Interviewer: The target is a RidA family protein from Kribbella: MTISRTNPDGLHSTPGYHHVTKVQADTLIYLAGQCPLAPSGDLAEGGLNGQTAQVIDNILTALAAAGAGPDDVVRTVIYVNSSDRDELGAVWTQLNESPLAPAFASASTLLGVAQLGFTGQLVEIDVTAAL

The starting minibinder is: MKSKNYTYTLTPKVVESRKKGKMYWLIMDIKDENGKIYASGRVYITPEKDIFYWLASDDKPISDEAKKIFNDASDKFIEEVKKQ

Predicted structure:
Amino acid sequence: MTISRTNPDGLHSTPGYHHVTKVQADTLIYLAGQCPLAPSGDLAEGGLNGQTAQVIDNILTALAAAGAGPDDVVRTVIYVNSSDRDELGAVWTQLNESPLAPAFASASTLLGVAQLGFTGQLVEIDVTAAL
Amino acid sequence: MKSKNYTYTLTPKVVESRKKGKMYWLIMDIKDENGKIYASGRVYITPEKDIFYWLASDDKPISDEAKKIFNDASDKFIEEVKKQ
């Protein structure tokens, strides 16, 4: 299994992710979009910061169950229910200051969205990994 | 658990992968006098023994009392994991 992460000449500088993640692997692992629900099913308290913390926990748990870790992640999409770019930046910072940080070195997308699926939900993250 | 202005909970856990080893977590919730979450904290110790921690709140700046609660709990947790 090989994963290469590159920023080719001719593309803009990035704040931690790489433009191209190239993968040769035996197994693709798709996580469902990870939501800020605790194992009880309750929405995590503490606003955007608390919900992002719960999503980090949920991704780490799901990756471990699949036999993977953050450095096996090859693609992320980060959805934030916000029209405020500072809140998007805060989520990016929180993710990159967590043990999930290696995941966001791969090809990543960060979006503000008008709504997410659960009542009160402020963040959701899609993760693809490869072994 | 209580301090002067807060109650808080500490939930230690282990997340294990056969291929990656054990990650040790400490989950902390700090509530104000009204029972509302004031701050959320995490300490993670990876299989490689790297330590990540953060304390976050929608209210900034975070109070010195809450920071001390988190720092003291973090130091104790890290020491306990090192004994394993």

Designer: All structures and binding outcomes here are computed predictions, not measurements.

Interviewer: The binder's Tyr44, on strand 3, hydrogen-bonds to target Asp57 and rests against Leu60 and Pro99. Good or bad for binding: Y44S?

Designer: Very bad, by prediction. No reliable binding arrangement emerges, probably because serine cannot fill the ring's space or reach as far.

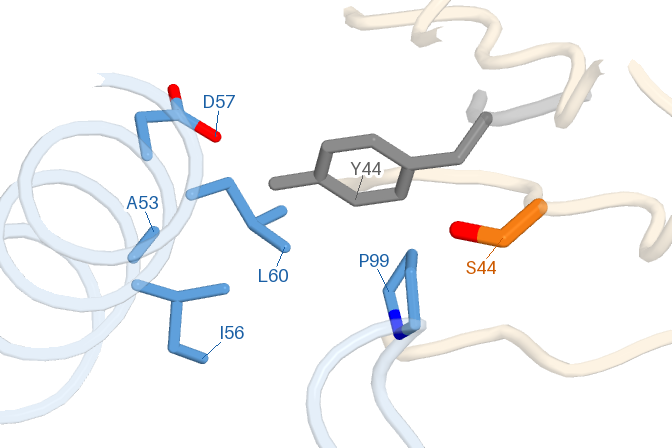
Y44S, with the old side chain gray, the new one orange, and target residues including Asp57, Leu60 and Pro99 blue. These views use one predicted model apiece and draw its polar contacts as dashes; some don't hold up in repeat predictions, and the text doesn't count them.

Interviewer: Asp58, on binder strand 4, only grazes the target from Gly46 to Asn49. Does D58Y make it bind better?

Designer: Yes, predicted binding goes up, making this the current lead. Tyrosine lies against target Gly46, Asn49 and Gly50. Glycines leave backbone exposed, which may suit a flat ring.

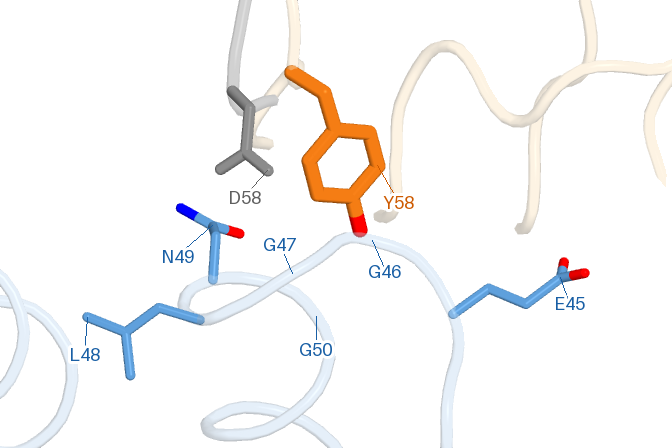
D58Y beside target Gly46, Asn49 and Gly50.

Interviewer: Nearby, binder Ala56 brushes target Asn49. Is A56N an upgrade or a downgrade?

Designer: A predicted downgrade. Asparagine contacts Asn49, but binder Trp54 loses target Asn49 and Gln94, suggesting that the swap crowds a more useful neighbour.

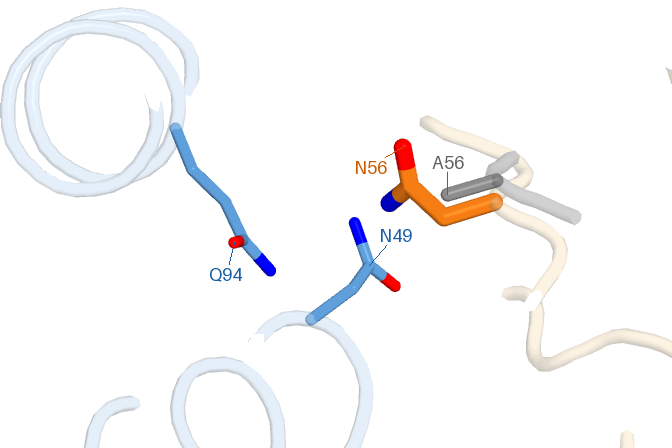
A56N with target Asn49 and Gln94.

Interviewer: Phe52, also on strand 4, sits against the target's loop at Ser98 and Pro99. Does F52W bind more tightly than the current lead?

Designer: No, modelled binding is essentially unchanged, so phenylalanine stays. Tryptophan also reaches target Glu97 and Ala101, apparently without net benefit.

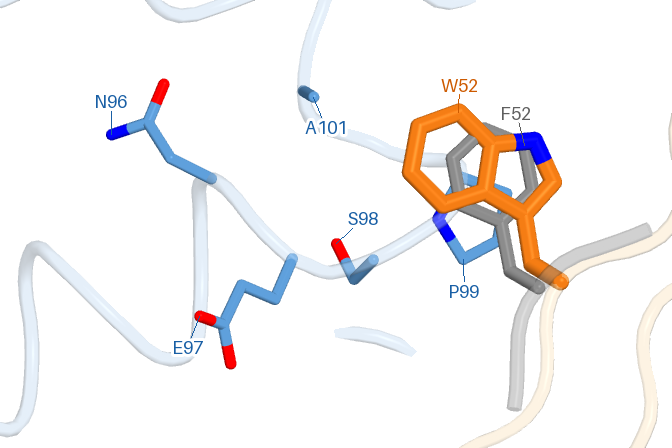
F52W with target Glu97, Ser98, Pro99 and Ala101.

Interviewer: Ser17, on binder strand 1, touches Ala64 in a target helix. Is S17F expected to increase affinity?

Designer: Yes, a large increase is expected, and the swap joins D58Y in the current lead. Phenylalanine keeps Ala64 and adds target Leu60, Gly69 and Pro70. It probably buries a nonpolar patch that serine leaves open.

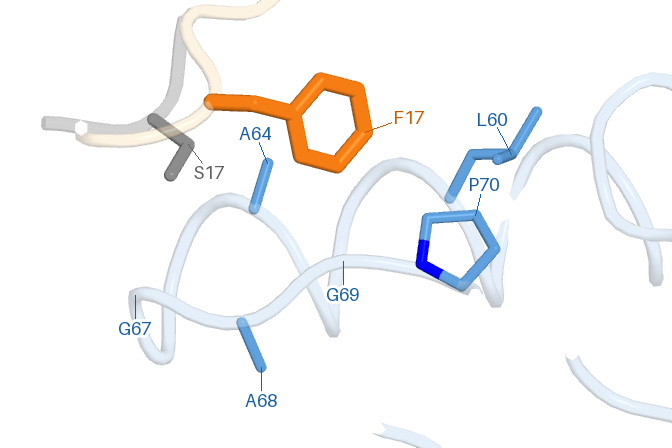
S17F among target Leu60, Ala64, Gly69 and Pro70.

Interviewer: Binder Tyr44 still meets target Asp57, Leu60 and Pro99. Can you tell me whether Y44D improves or worsens binding?

Designer: It greatly worsens predicted binding, and the binder cannot be placed with confidence. Losing the ring and bringing a negative charge near Asp57 probably both hurt.

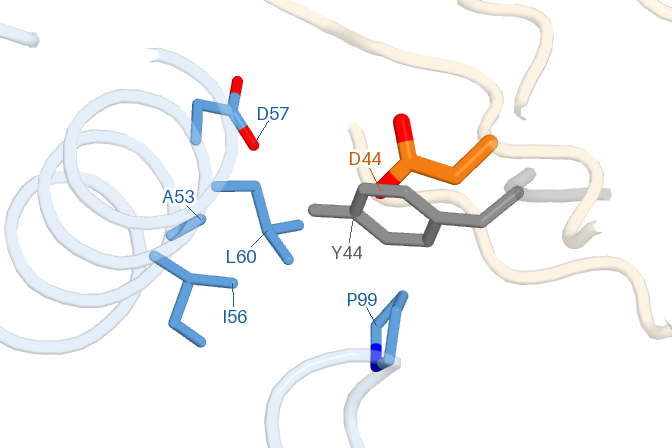
Y44D with target Asp57, Leu60 and Pro99.

Interviewer: Take that same tyrosine and its contacts, now with Phe17 and Tyr58 in the binder. Good or bad for binding: Y44S?

Designer: Bad, in the prediction. This time a bound arrangement holds, but serine keeps only target Pro99, and binder Phe17 and Trp25 both lose target Leu60. The tyrosine seems to support the packing around that leucine.

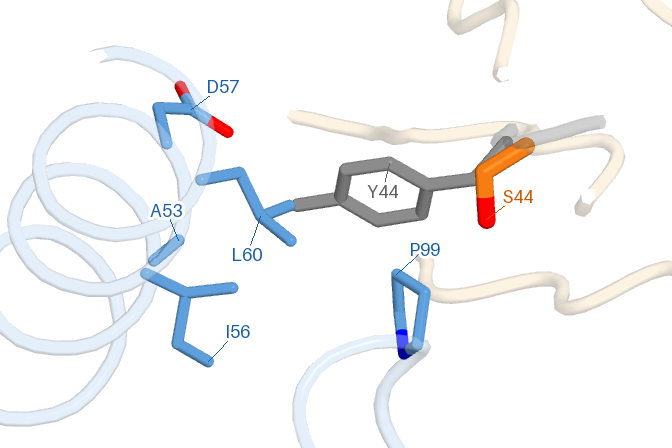
Y44S near target Asp57, Leu60 and Pro99.

Interviewer: In the current lead, Tyr58 rests on target Gly46. Does Y58E make it bind better?

Designer: No, it is predicted to bind worse. Glutamate touches target Gly46 and Gly47 and hydrogen-bonds to the Gly47 backbone. That may not repay the loss of the ring, especially with the target's negative Glu45 nearby.

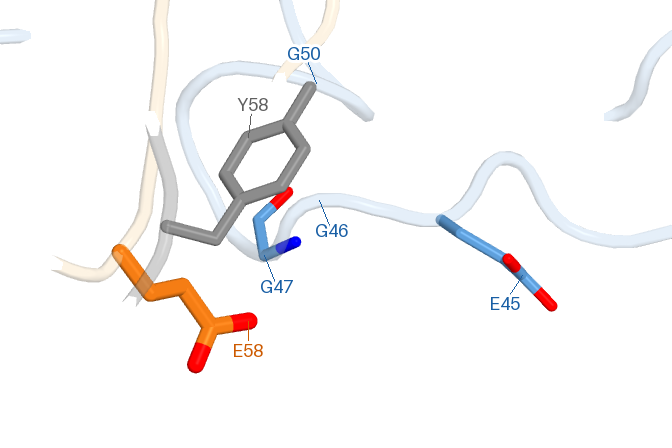
Y58E beside target Glu45, Gly46 and Gly47.

Interviewer: Binder Phe52 now contacts target Glu97, Ser98 and Pro99. Is F52M an upgrade or a downgrade?

Designer: A computed upgrade, carried into the current lead. Methionine keeps Ser98 and Pro99, and its flexibility may fit this loop better. Elsewhere, binder Lys31 gains a salt bridge to target Glu45, and binder Trp25 replaces Tyr44 in hydrogen-bonding to target Asp57.

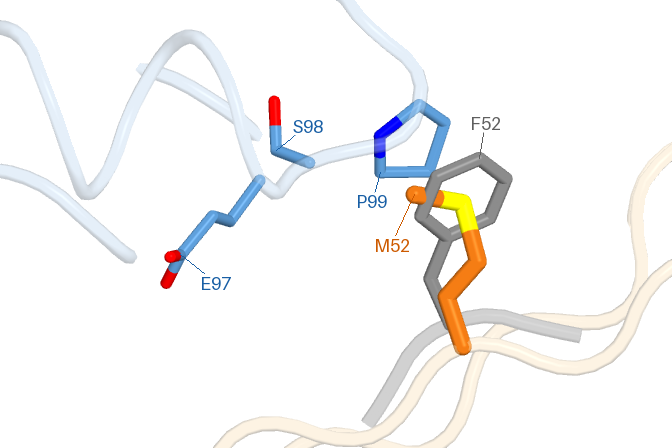
F52M with target Glu97, Ser98 and Pro99.

Interviewer: With Met52 against target Ser98 and Pro99, does M52Y bind more tightly than the current lead?

Designer: No, modelled binding is weaker. Tyrosine touches the same residues, while the binder regains its Tyr44 hydrogen bond and loses its Lys31 salt bridge. A rigid ring may seat the binder less well.

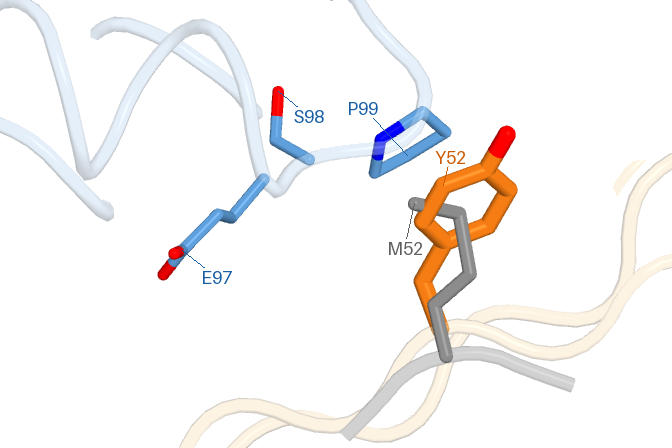
M52Y with target Glu97, Ser98 and Pro99.

Interviewer: Trp54, on binder strand 4, spans the target's helical residues Asn49, Ala53 and Gln94. Is W54Q expected to increase affinity?

Designer: No, a decrease is expected. Glutamine hydrogen-bonds to the Gln94 backbone but gives up the broad packing, which probably matters more.

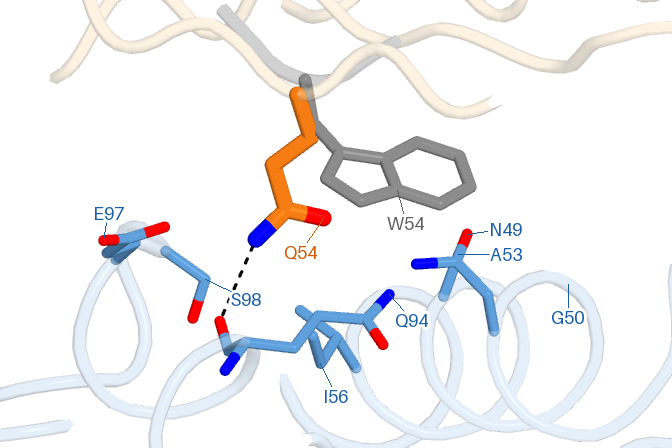
W54Q among target Asn49, Ala53 and Gln94.

Interviewer: Val15, on binder strand 1, touches target Ala64. Does V15I improve or worsen binding?

Designer: It sharply worsens predicted binding. Isoleucine adds target Leu60, while binder Trp25 loses that contact and Lys31 loses its salt bridge. Crowding is possible, but the contacts hardly explain so large a drop from one extra carbon.

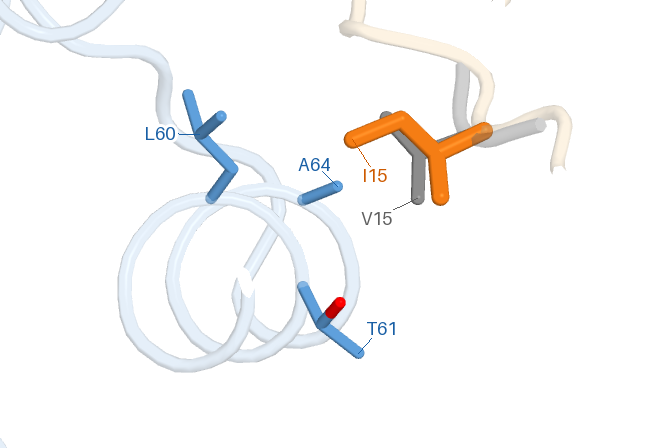
V15I beside target Leu60, Thr61 and Ala64.

Interviewer: Ile37, in a binder loop, leans on target Glu45. Good or bad for binding: I37F?

Designer: Neither, by prediction, so isoleucine stays. Phenylalanine adds target Gly46, and binder Tyr58 hydrogen-bonds to that glycine's backbone, but the Lys31 salt bridge goes. The gains and loss may cancel.

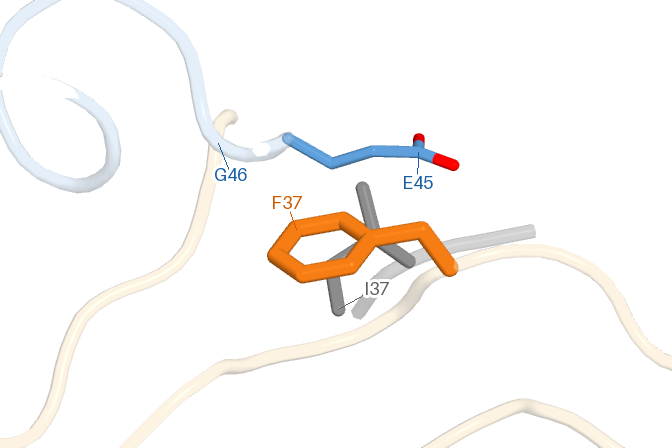
I37F with target Glu45 and Gly46.

Interviewer: Arg18, another binder loop residue, skims target Gly67 and Leu131. Does R18L make it bind better?

Designer: No, computed binding is worse. Leucine settles against Gly67, and binder Lys19 gains a salt bridge to target Asp72, so the contacts do not explain the decline.

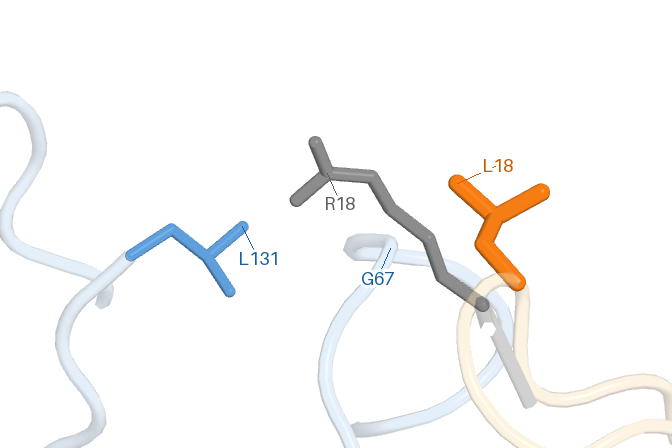
R18L with target Gly67 and Leu131.

Interviewer: Back at binder Trp54, which covers target Asn49, Ala53 and Gln94, is W54L an upgrade or a downgrade?

Designer: A predicted downgrade. Leucine keeps Ala53 and Gln94 but loses Asn49. Together with the glutamine trial, this suggests that the site needs tryptophan's breadth, and that being nonpolar is not enough.

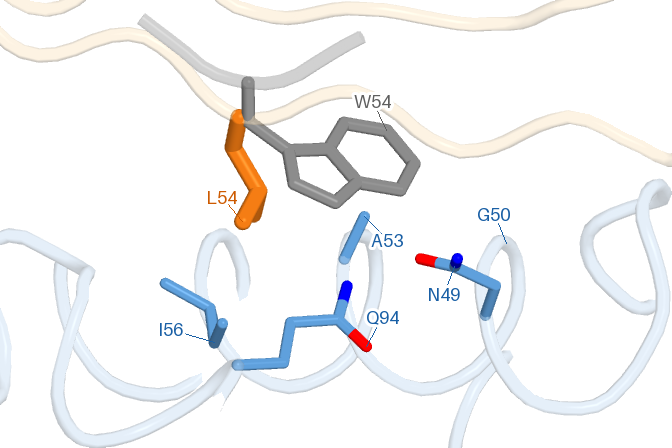
W54L among target Asn49, Ala53 and Gln94.

Interviewer: Binder Tyr44 now lies against target Leu60 and Pro99 without its hydrogen bond. Does Y44K bind more tightly than the current lead?

Designer: No, predicted binding is far weaker, and no dependable complex emerges. Lysine could in principle pair with target Asp57, but like serine and aspartate it lacks the ring, which appears to be what matters.

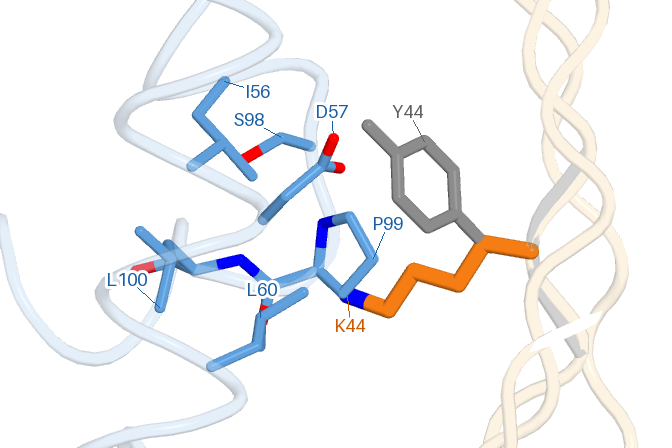
Y44K laid onto the earlier design's pose, with target Asp57, Leu60 and Pro99.

Interviewer: Which design is best overall?

Designer: S17F/F52M/D58Y, which has a confidently modelled interface and is predicted to bind far better than the start: MKSKNYTYTLTPKVVEFRKKGKMYWLIMDIKDENGKIYASGRVYITPEKDIMYWLASYDKPISDEAKKIFNDASDKFIEEVKKQ

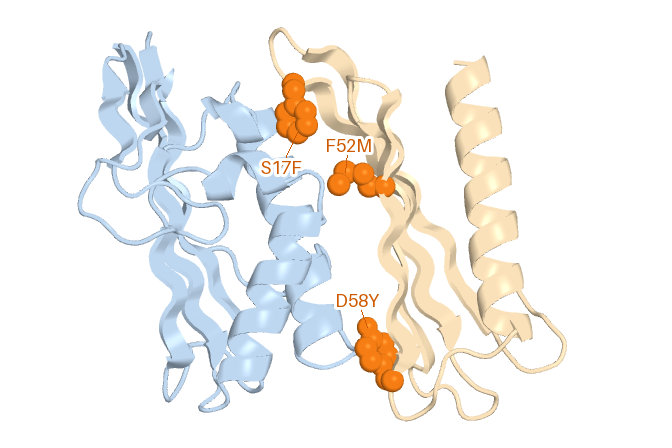
The final complex, with the target pale blue, the binder pale orange, and the side chains changed by S17F/F52M/D58Y as orange spheres.

Interviewer: What does this target want from a binder?

Designer: The predictions favor aromatic side chains at well-fitted sites: binder Phe17 on target Ala64, Gly69 and Pro70; Tyr44 on target Leu60 and Pro99; Trp54 across target Asn49, Ala53 and Gln94; and Tyr58 on target Gly46. They prefer flexible methionine at binder position 52, small residues at 15 and 56, and arginine over leucine at 18.

The favored design also pairs binder Lys20, Lys31 and Arg42 with target Asp71, Glu45 and Asp57, respectively, and sets binder Met23 and Trp25 against target Leu60, though no swap tests those positions directly.

The predictions argue against trading the rings at 44, 54 or 58 for polar or charged side chains, even for a new hydrogen bond, and against adding bulk just to touch more of the target.